Interviewer: The target is a glutaredoxin domain-containing protein from the Microgenomates group: MVTIYQGEWCPYCKHVRDWIAENLNDIPLVFISVPHDRSERIKLKEISGQVFVPTLIDEETKTIIPDDDDKIIEYLSKKFRDKSPESRDKEFKEGDSRSIT

The starting antibody Fv, numbered sequentially along each chain, is: VH: EVQLQQSGAELVKPGASVKLSCKASGYNFTEYAMHWVKQRPGRGLEWIGRINGDIRTTKYNLKFKSKATLTVDKPSSTAYMQLSSLTSEDSAVYYCARSGAGTSDPRMYWGQGTTLTVSS VL: QAVVTQESALTTSPGETVTLTCRSSTGAVTTLNWANWVQEKPRHLFTGLIGGTSNRNPGVPARFSGSLIGNKAALTITGAQTEDEAIYFCALLLNTLWVFGGGTKLTVL

This is the structural model for those sequences.
Amino acid sequence: MVTIYQGEWCPYCKHVRDWIAENLNDIPLVFISVPHDRSERIKLKEISGQVFVPTLIDEETKTIIPDDDDKIIEYLSKKFRDKSPESRDKEFKEGDSRSIT
Amino acid sequence: EVQLQQSGAELVKPGASVKLSCKASGYNFTEYAMHWVKQRPGRGLEWIGRINGDIRTTKYNLKFKSKATLTVDKPSSTAYMQLSSLTSEDSAVYYCARSGAGTSDPRMYWGQGTTLTVSS
Amino acid sequence: QAVVTQESALTTSPGETVTLTCRSSTGAVTTLNWANWVQEKPRHLFTGLIGGTSNRNPGVPARFSGSLIGNKAALTITGAQTEDEAIYFCALLLNTLWVFGGGTKLTVL
């Protein structure tokens, strides 16, 4: 289960959401919206040790990627796109430039 | 109440490195990112990058990615910017700023600036 | 290559209302661009005025207001004063990166 803590108003979260919309299909992901007030992000603080968003948690691999939209996108690309050898060759050689900041 | 106190002016030679500091007070340092901005006369303001005050994740303007390195010291609530391989193009006033984009306090607060002079 | 555009210079008189604008090359400015306005006075004296489109910083006079007008961010000074003569920069968060405008020199005569 992959969970992404985020806010609709957060532009870095929008970067992740937009990349997912363009690049992933039929992948079950959980989005959890956080309060605007960082002191109220109690669950996020407990799970990740910090309060910034976006934050990815993958329970299967026990991976936590806090506060890094680019690394979250790279992780999702490797986990869900790079299973195809042909797709991996093309995207790897160009780098993930379309998903970068 | 938010205050950002920057280190004093620097005069350095080309090719050297310098480390500028920005001490924050009046807010929870771990709840905000610290931003750095460059100002040259007649050239306006350029965003260099930011660093998370808690876990030290960074984002850089591509123009500065090989020039600037951002770090923090949480116990002292102090952010640092190291500039490497200095040239005359690095002579500028450098500001730290706390941005609240994506937070409940969206306002930006500025340090007083640090003048860097790189003399050939 | 996102660009933020401001008027290069504006002239006003004490007591008048003046509006500075901040345009993005990427499209209409919205609240998601987190517009910020900064005042620069001589000897690099920087004062944050407005953040997140319309939120005044503590101690900023009420004559300064921020808004969105016609796809741009705007800074309005209602009843300009001679001490408001300064350079005003806007900053927008565009495609996850902060971009500053070139600044508007406001003259109050």

Designer: All structures and binding effects here are predicted by computation, not measured in a laboratory.

Interviewer: What does VH S104R do in CDR-H3?

Designer: Predicted binding is about the same. Serine rests against target D37, while arginine forms a salt bridge with it and also reaches target H36. The cost of ordering a long, charged side chain may offset the gain. The starting design remains the current lead.

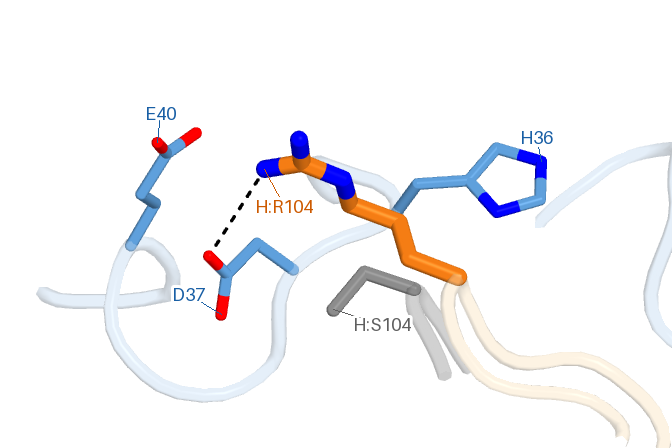
VH S104R is shown with the old side chain in gray, the new one in orange, and target H36, D37 and E40 in blue. Only one of the repeated predictions is pictured each time, with dashes for its possible hydrogen bonds; only those that persist from model to model count as bonds in the text.

Interviewer: And VH N52H/G102L, in CDR-H2 and CDR-H3?

Designer: The modelled interaction gets weaker. VH N52 lies against target F52 and hydrogen-bonds to target D67, while VH G102 grazes target W9, H36, R38 and R41. Larger side chains may crowd these spots, but the mutant cannot be placed reliably, and neither substitution can be blamed alone.

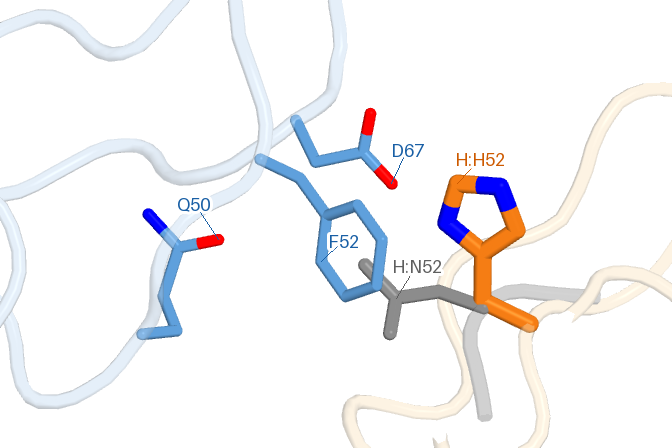
VH N52H is shown with target Q50, F52 and D67.

Interviewer: What about VH D54G/G102S, in the same loops?

Designer: Predicted affinity is essentially unchanged, so neither is kept. Glycine gives up VH D54's faint contacts with target K45, G49 and Q50, and the new serine settles against target W9. The binder shifts, with VH T103 trading contact with target R38 for a hydrogen bond to target H36. Gains and losses may cancel.

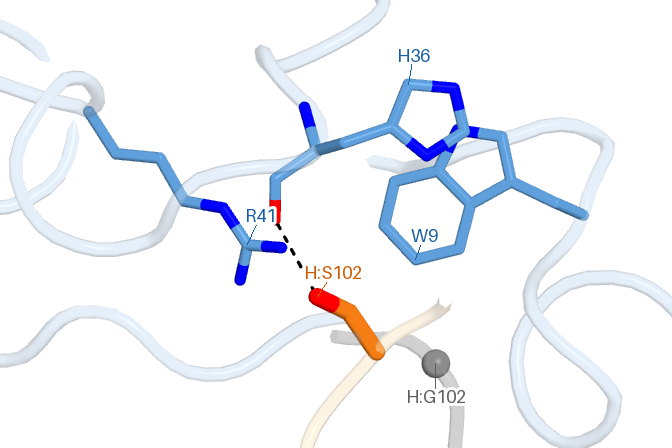
VH G102S appears with target W9, H36 and R41.

Interviewer: How does VH R50I/K59R fare in CDR-H2?

Designer: It is expected to reduce affinity. VH R50 forms a salt bridge with target D67, and VH K59 pairs with target D69 and D70 while touching Y12. Isoleucine removes a positive charge facing this acidic stretch, a plausible cause, though the mutant has no dependable pose to confirm it.

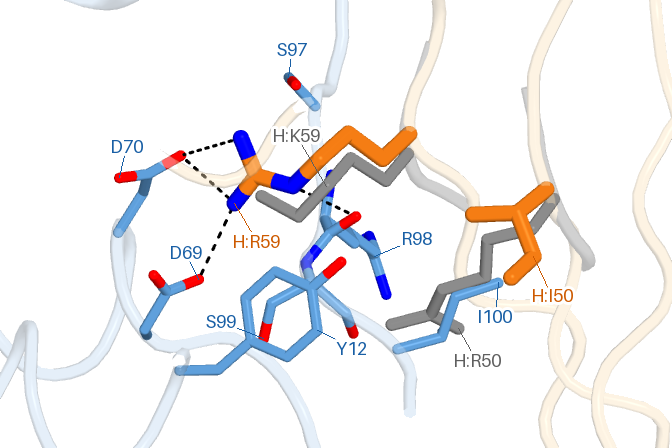
VH R50I/K59R is shown with target residues including Y12, D69 and D70.

Interviewer: What happens with VH P106N in CDR-H3?

Designer: Predicted binding is much stronger, and this becomes the current lead. Neither residue makes lasting contact with the target. Elsewhere, however, VH I55 now meets target D67, and VL W34 meets target Y12. Proline restricts the backbone, so replacing it may let the loop relax and the binder seat better.

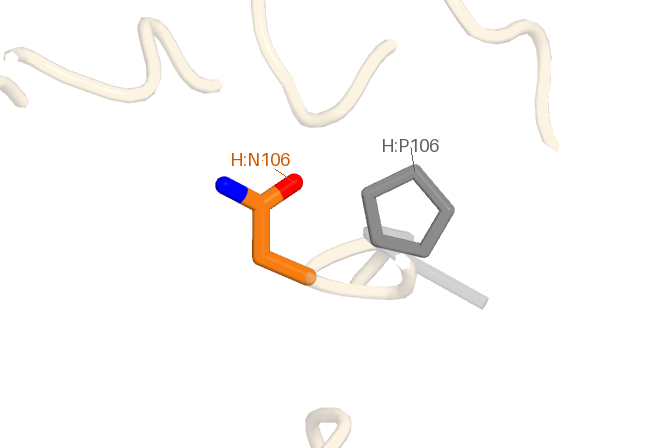
VH P106N is shown with the old binder laid onto the new pose and no target residue close enough to draw.

Interviewer: On that background, what does VH N52Y/I55H do?

Designer: The predicted effect is negative. Both CDR-H2 positions lose their hold around target F52 and D67, perhaps because the rings fit poorly. The binder shifts and VH R56 takes up those partners, but VH R50 and T57 lose their bonds to target D67, and VH E31 loses its bond to target R38.

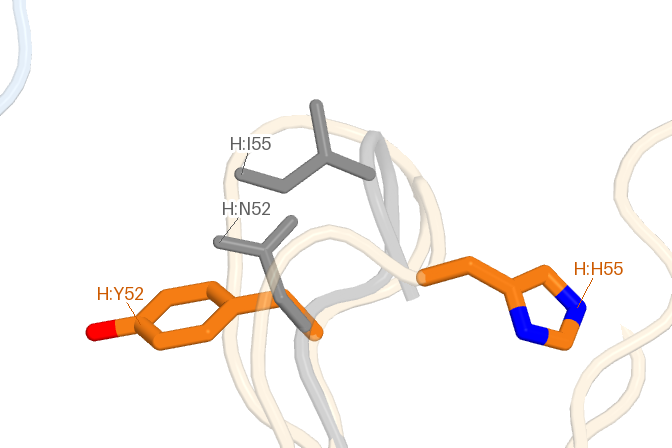
VH N52Y/I55H is shown with the old binder overlaid on the new pose and no target residue in drawing range.

Interviewer: And VH T58H in CDR-H2 with VL T96W in CDR-L3?

Designer: Predicted affinity is far lower. Histidine loses threonine's glancing contact with target D68. Tryptophan keeps target Y12 and H15 and adds P11, and VH E31 gains contact with target R38. Yet both contacts that arrived with VH P106N disappear, suggesting that the added bulk disturbs the fit.

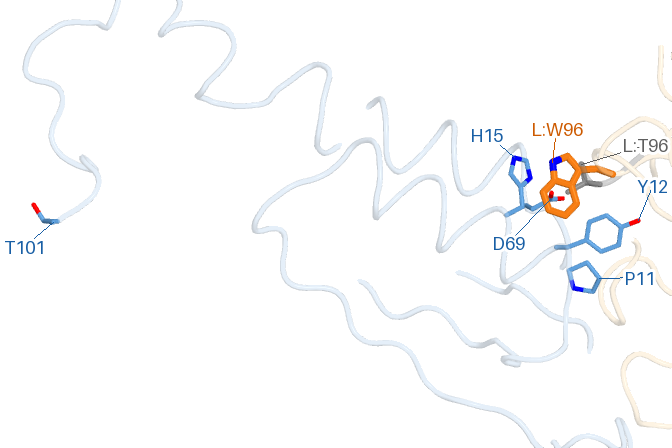
VL T96W appears with target residues including P11, Y12 and H15.

Interviewer: What does VH T57I do by itself?

Designer: The modelled interaction gets much weaker. This CDR-H2 threonine hydrogen-bonds to target D67. Isoleucine is similarly branched but has no hydroxyl, and it lies against target D68 instead. The binder moves, separating VH I55 from target D67 and VL W34 from target Y12. The hydroxyl probably helps anchor the loop.

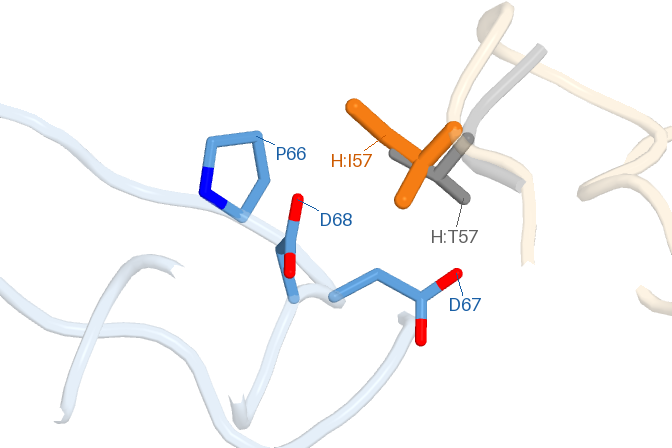
VH T57I is shown with target P66, D67 and D68.

Interviewer: How about VH K59H/T103Q?

Designer: That pair is expected to reduce affinity sharply. Histidine still touches target Y12, but a hydrogen bond to D69 replaces lysine's salt bridges to target D69 and D70. In CDR-H3, glutamine leaves target R38 for H36, bonding backbone to backbone, and the pose changes. Mostly neutral histidine probably suits the acidic patch poorly, though its effect is not isolated.

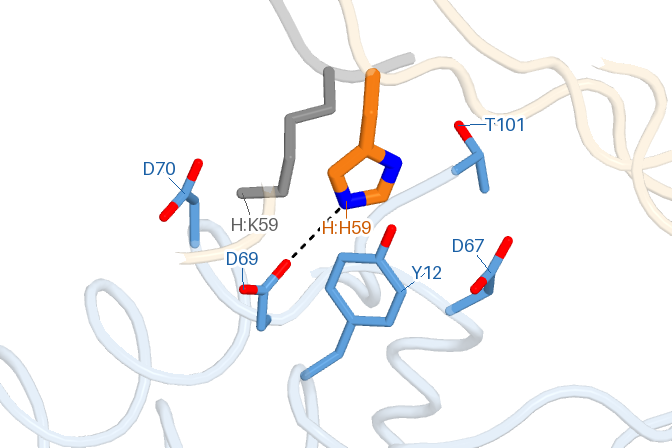
VH K59H appears with target residues including Y12, D69 and D70.

Interviewer: What comes of VH N52L with VL T96Y?

Designer: Predicted binding is far weaker. Leucine's side chain cannot reproduce asparagine's hydrogen bond to target D67, and tyrosine may be too large where threonine meets target Y12 and H15. Both explanations are tentative, since the mutant's placement is uncertain.

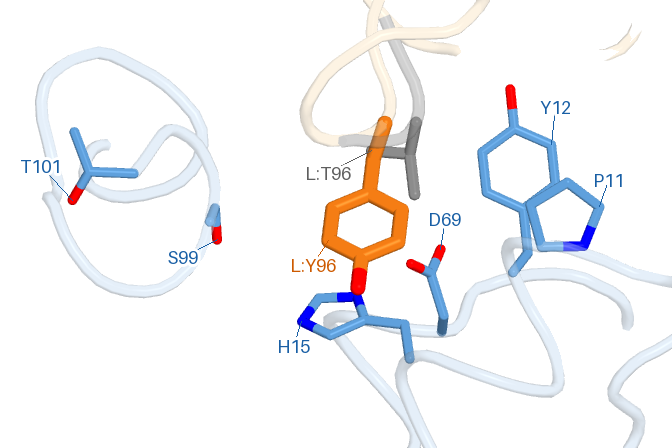
VL T96Y is shown with target residues including P11, Y12 and H15.

Interviewer: And VL L32N in CDR-L1?

Designer: The predicted effect is strongly negative. Leucine touches target W9 and K14, whereas asparagine keeps only K14. The contacts gained with VH P106N also go. A small polar amide is probably a poor partner for the tryptophan ring.

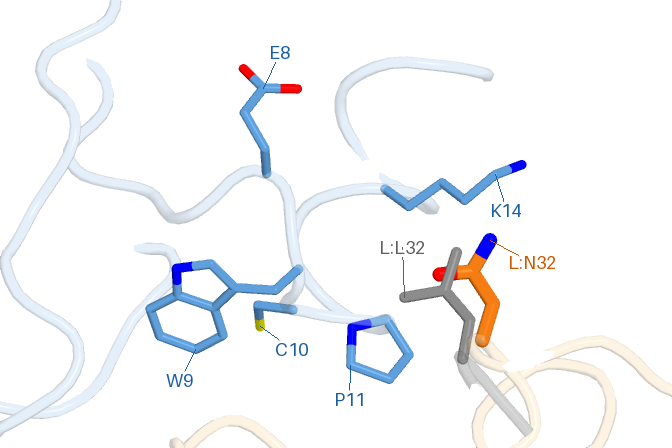
VL L32N appears with target E8, W9, C10, P11 and K14.

Interviewer: What about VH N52F with VL L93K in CDR-L3?

Designer: Predicted affinity is much lower, and no trustworthy pose emerges. Phenylalanine lacks the amide that bonds to target D67, and lysine brings a charge to where leucine covers the rings of target P11 and Y12. Either could be responsible.

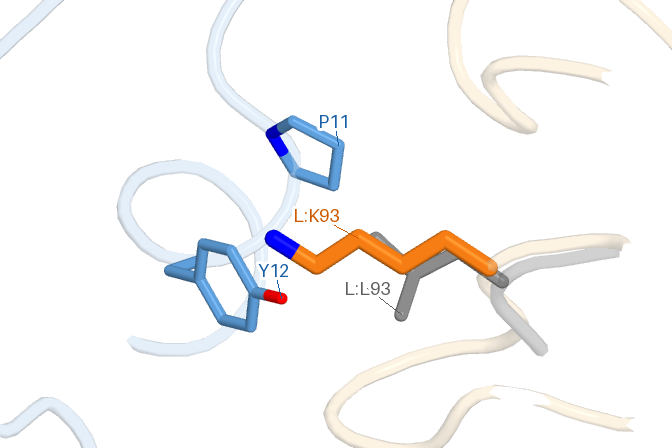
VL L93K is laid onto the earlier design's pose, with target P11 and Y12.

Interviewer: How does VH E31D in CDR-H1 fare with VL T96S?

Designer: The modelled interaction gets weaker. Aspartate preserves the backbone hydrogen bond to target R38. Serine stays against target Y12 and exchanges threonine's packing against H15 for hydrogen bonds to target H15 and D69. These contacts do not readily explain the decline.

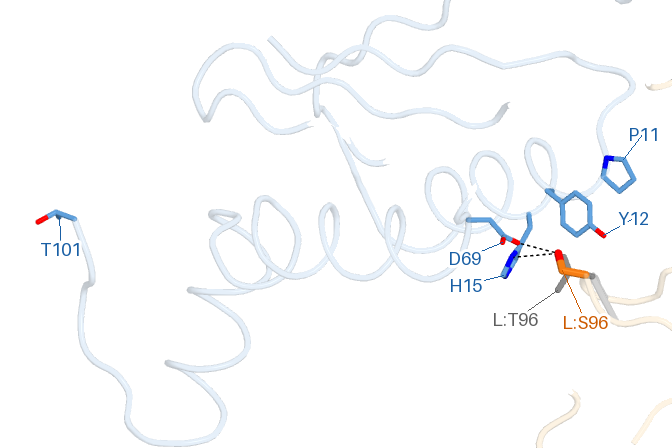
VL T96S is shown with target residues including Y12, H15 and D69.

Interviewer: And VH I55V with VL L93V?

Designer: Predicted binding is stronger, so both join VH P106N in the current lead. VH V55 keeps target Q50, P66 and D67 but loses F52, while VL V93 retains target P11 and Y12. New hydrogen bonds link the VH G102 backbone to target R41, and VL W34 to the backbone of target W9. VL L32 also reaches target C10. Together, the smaller hydrophobic side chains may let their neighbours approach more closely.

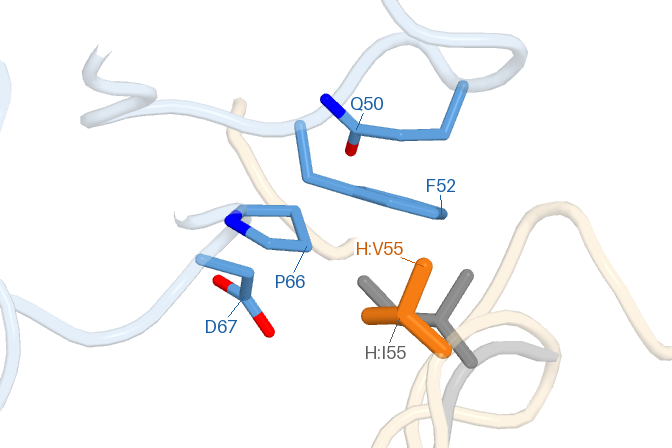
VH I55V appears with target Q50, F52, P66 and D67.

Interviewer: What does VH V55A/G102T do?

Designer: It is expected to reduce affinity greatly. Alanine holds only target Q50, and threonine touches target H36 and D37 instead of making glycine's backbone bond to R41. VH A101 loses target R38 and F52, and VL V93 loses target Y12. Alanine may be too short, or the branched threonine may distort CDR-H3.

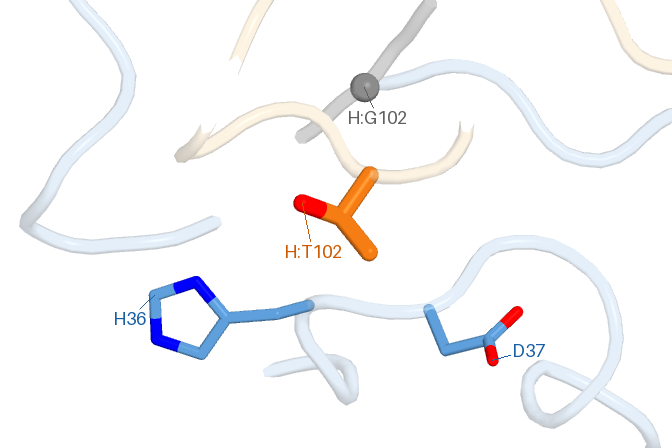
VH G102T is shown with target H36 and D37, with the old binder laid onto the new pose.

Interviewer: What about VH E31D/G53A?

Designer: Predicted affinity is higher, and the current lead takes both substitutions. VH D31 keeps the backbone bond to target R38, position 53 in CDR-H2 has no stable target contact before or after, and VH V55 loses target P66, so the contacts leave the gain unexplained. Alanine might steady the loop. Since VH E31D also appears in a mutant with weaker predicted binding, it cannot simply be given the credit.

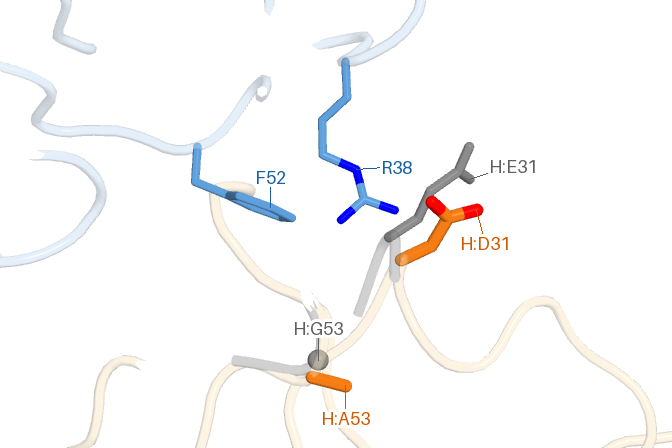
VH E31D/G53A appears with target R38 and F52.

Interviewer: And VH D31K/T103S?

Designer: The predicted effect is negative. Lysine loses the backbone bond to target R38 and only skims that region, possibly repelled by the arginine. Serine, like threonine, makes only marginal contact around target W9 and H36. CDR-H2 contacts also rearrange, with VH D54 and V55 both losing target F52.

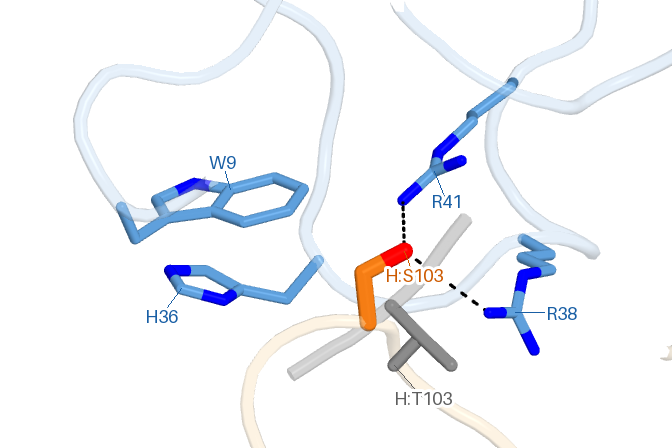
VH T103S is shown with target W9, H36, R38 and R41.

Interviewer: How does VH A101L fare in CDR-H3?

Designer: Predicted binding is weaker. Leucine keeps alanine's backbone bond to target R38 and its contact with target F52, but VH V55 loses target F52 and D67. The larger side chain may push CDR-H2 away from the ring both loops share.

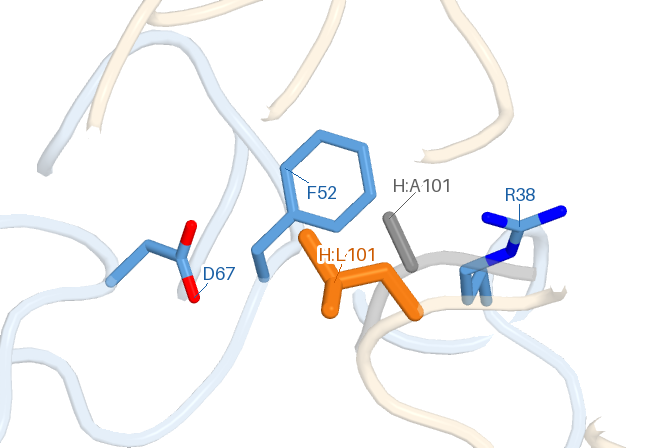
VH A101L appears with target R38, F52 and D67.

Interviewer: Which design is best overall?

Designer: The one carrying VH E31D/G53A/I55V/P106N and VL L93V. Its interface is confidently modelled, and its predicted binding is far stronger than the starting design's. Its sequence is: VH: EVQLQQSGAELVKPGASVKLSCKASGYNFTDYAMHWVKQRPGRGLEWIGRINADVRTTKYNLKFKSKATLTVDKPSSTAYMQLSSLTSEDSAVYYCARSGAGTSDNRMYWGQGTTLTVSS VL: QAVVTQESALTTSPGETVTLTCRSSTGAVTTLNWANWVQEKPRHLFTGLIGGTSNRNPGVPARFSGSLIGNKAALTITGAQTEDEAIYFCALVLNTLWVFGGGTKLTVL

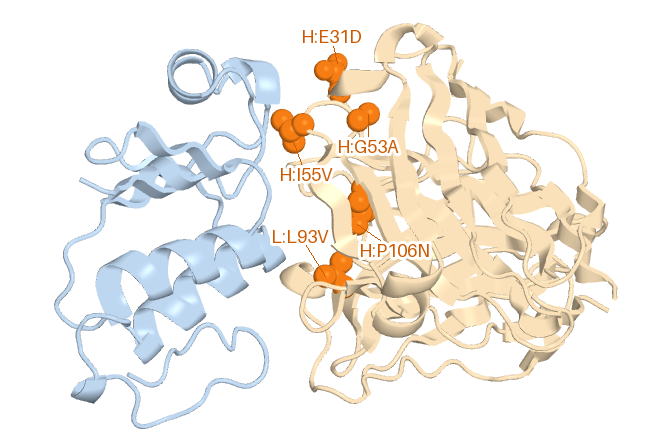
The final complex shows the target in pale blue and the binder in pale orange, with side chains that differ from the start as orange spheres.

Interviewer: What does this target want from a binder?

Designer: The predictions favor charged and polar partners for its acidic loop: VH R50, N52 and T57 for target D67, and VH K59 for target D69 and D70. Around target W9, P11 and Y12, they favor nonpolar surface from VL L32, W34 and V93, with a compact threonine at VL 96 beside target H15.

Target R38 and R41 are held by the backbones of VH 31, 101 and 102, where the predictions favor an acidic residue, alanine and glycine, respectively. They also favor asparagine over proline at VH 106, despite its lack of direct contact, and a modest hydrophobic side chain at VH 55.

They argue against bulk at VH 101, losing the hydroxyl at VH 57, and a polar residue like asparagine at VL 32. Less certainly, because those substitutions come in pairs, they disfavor rings or hydrophobic groups at VH 52, large aromatics at VL 96, lysine at VH 31 or VL 93, and removing the positive charge at VH 50 or 59.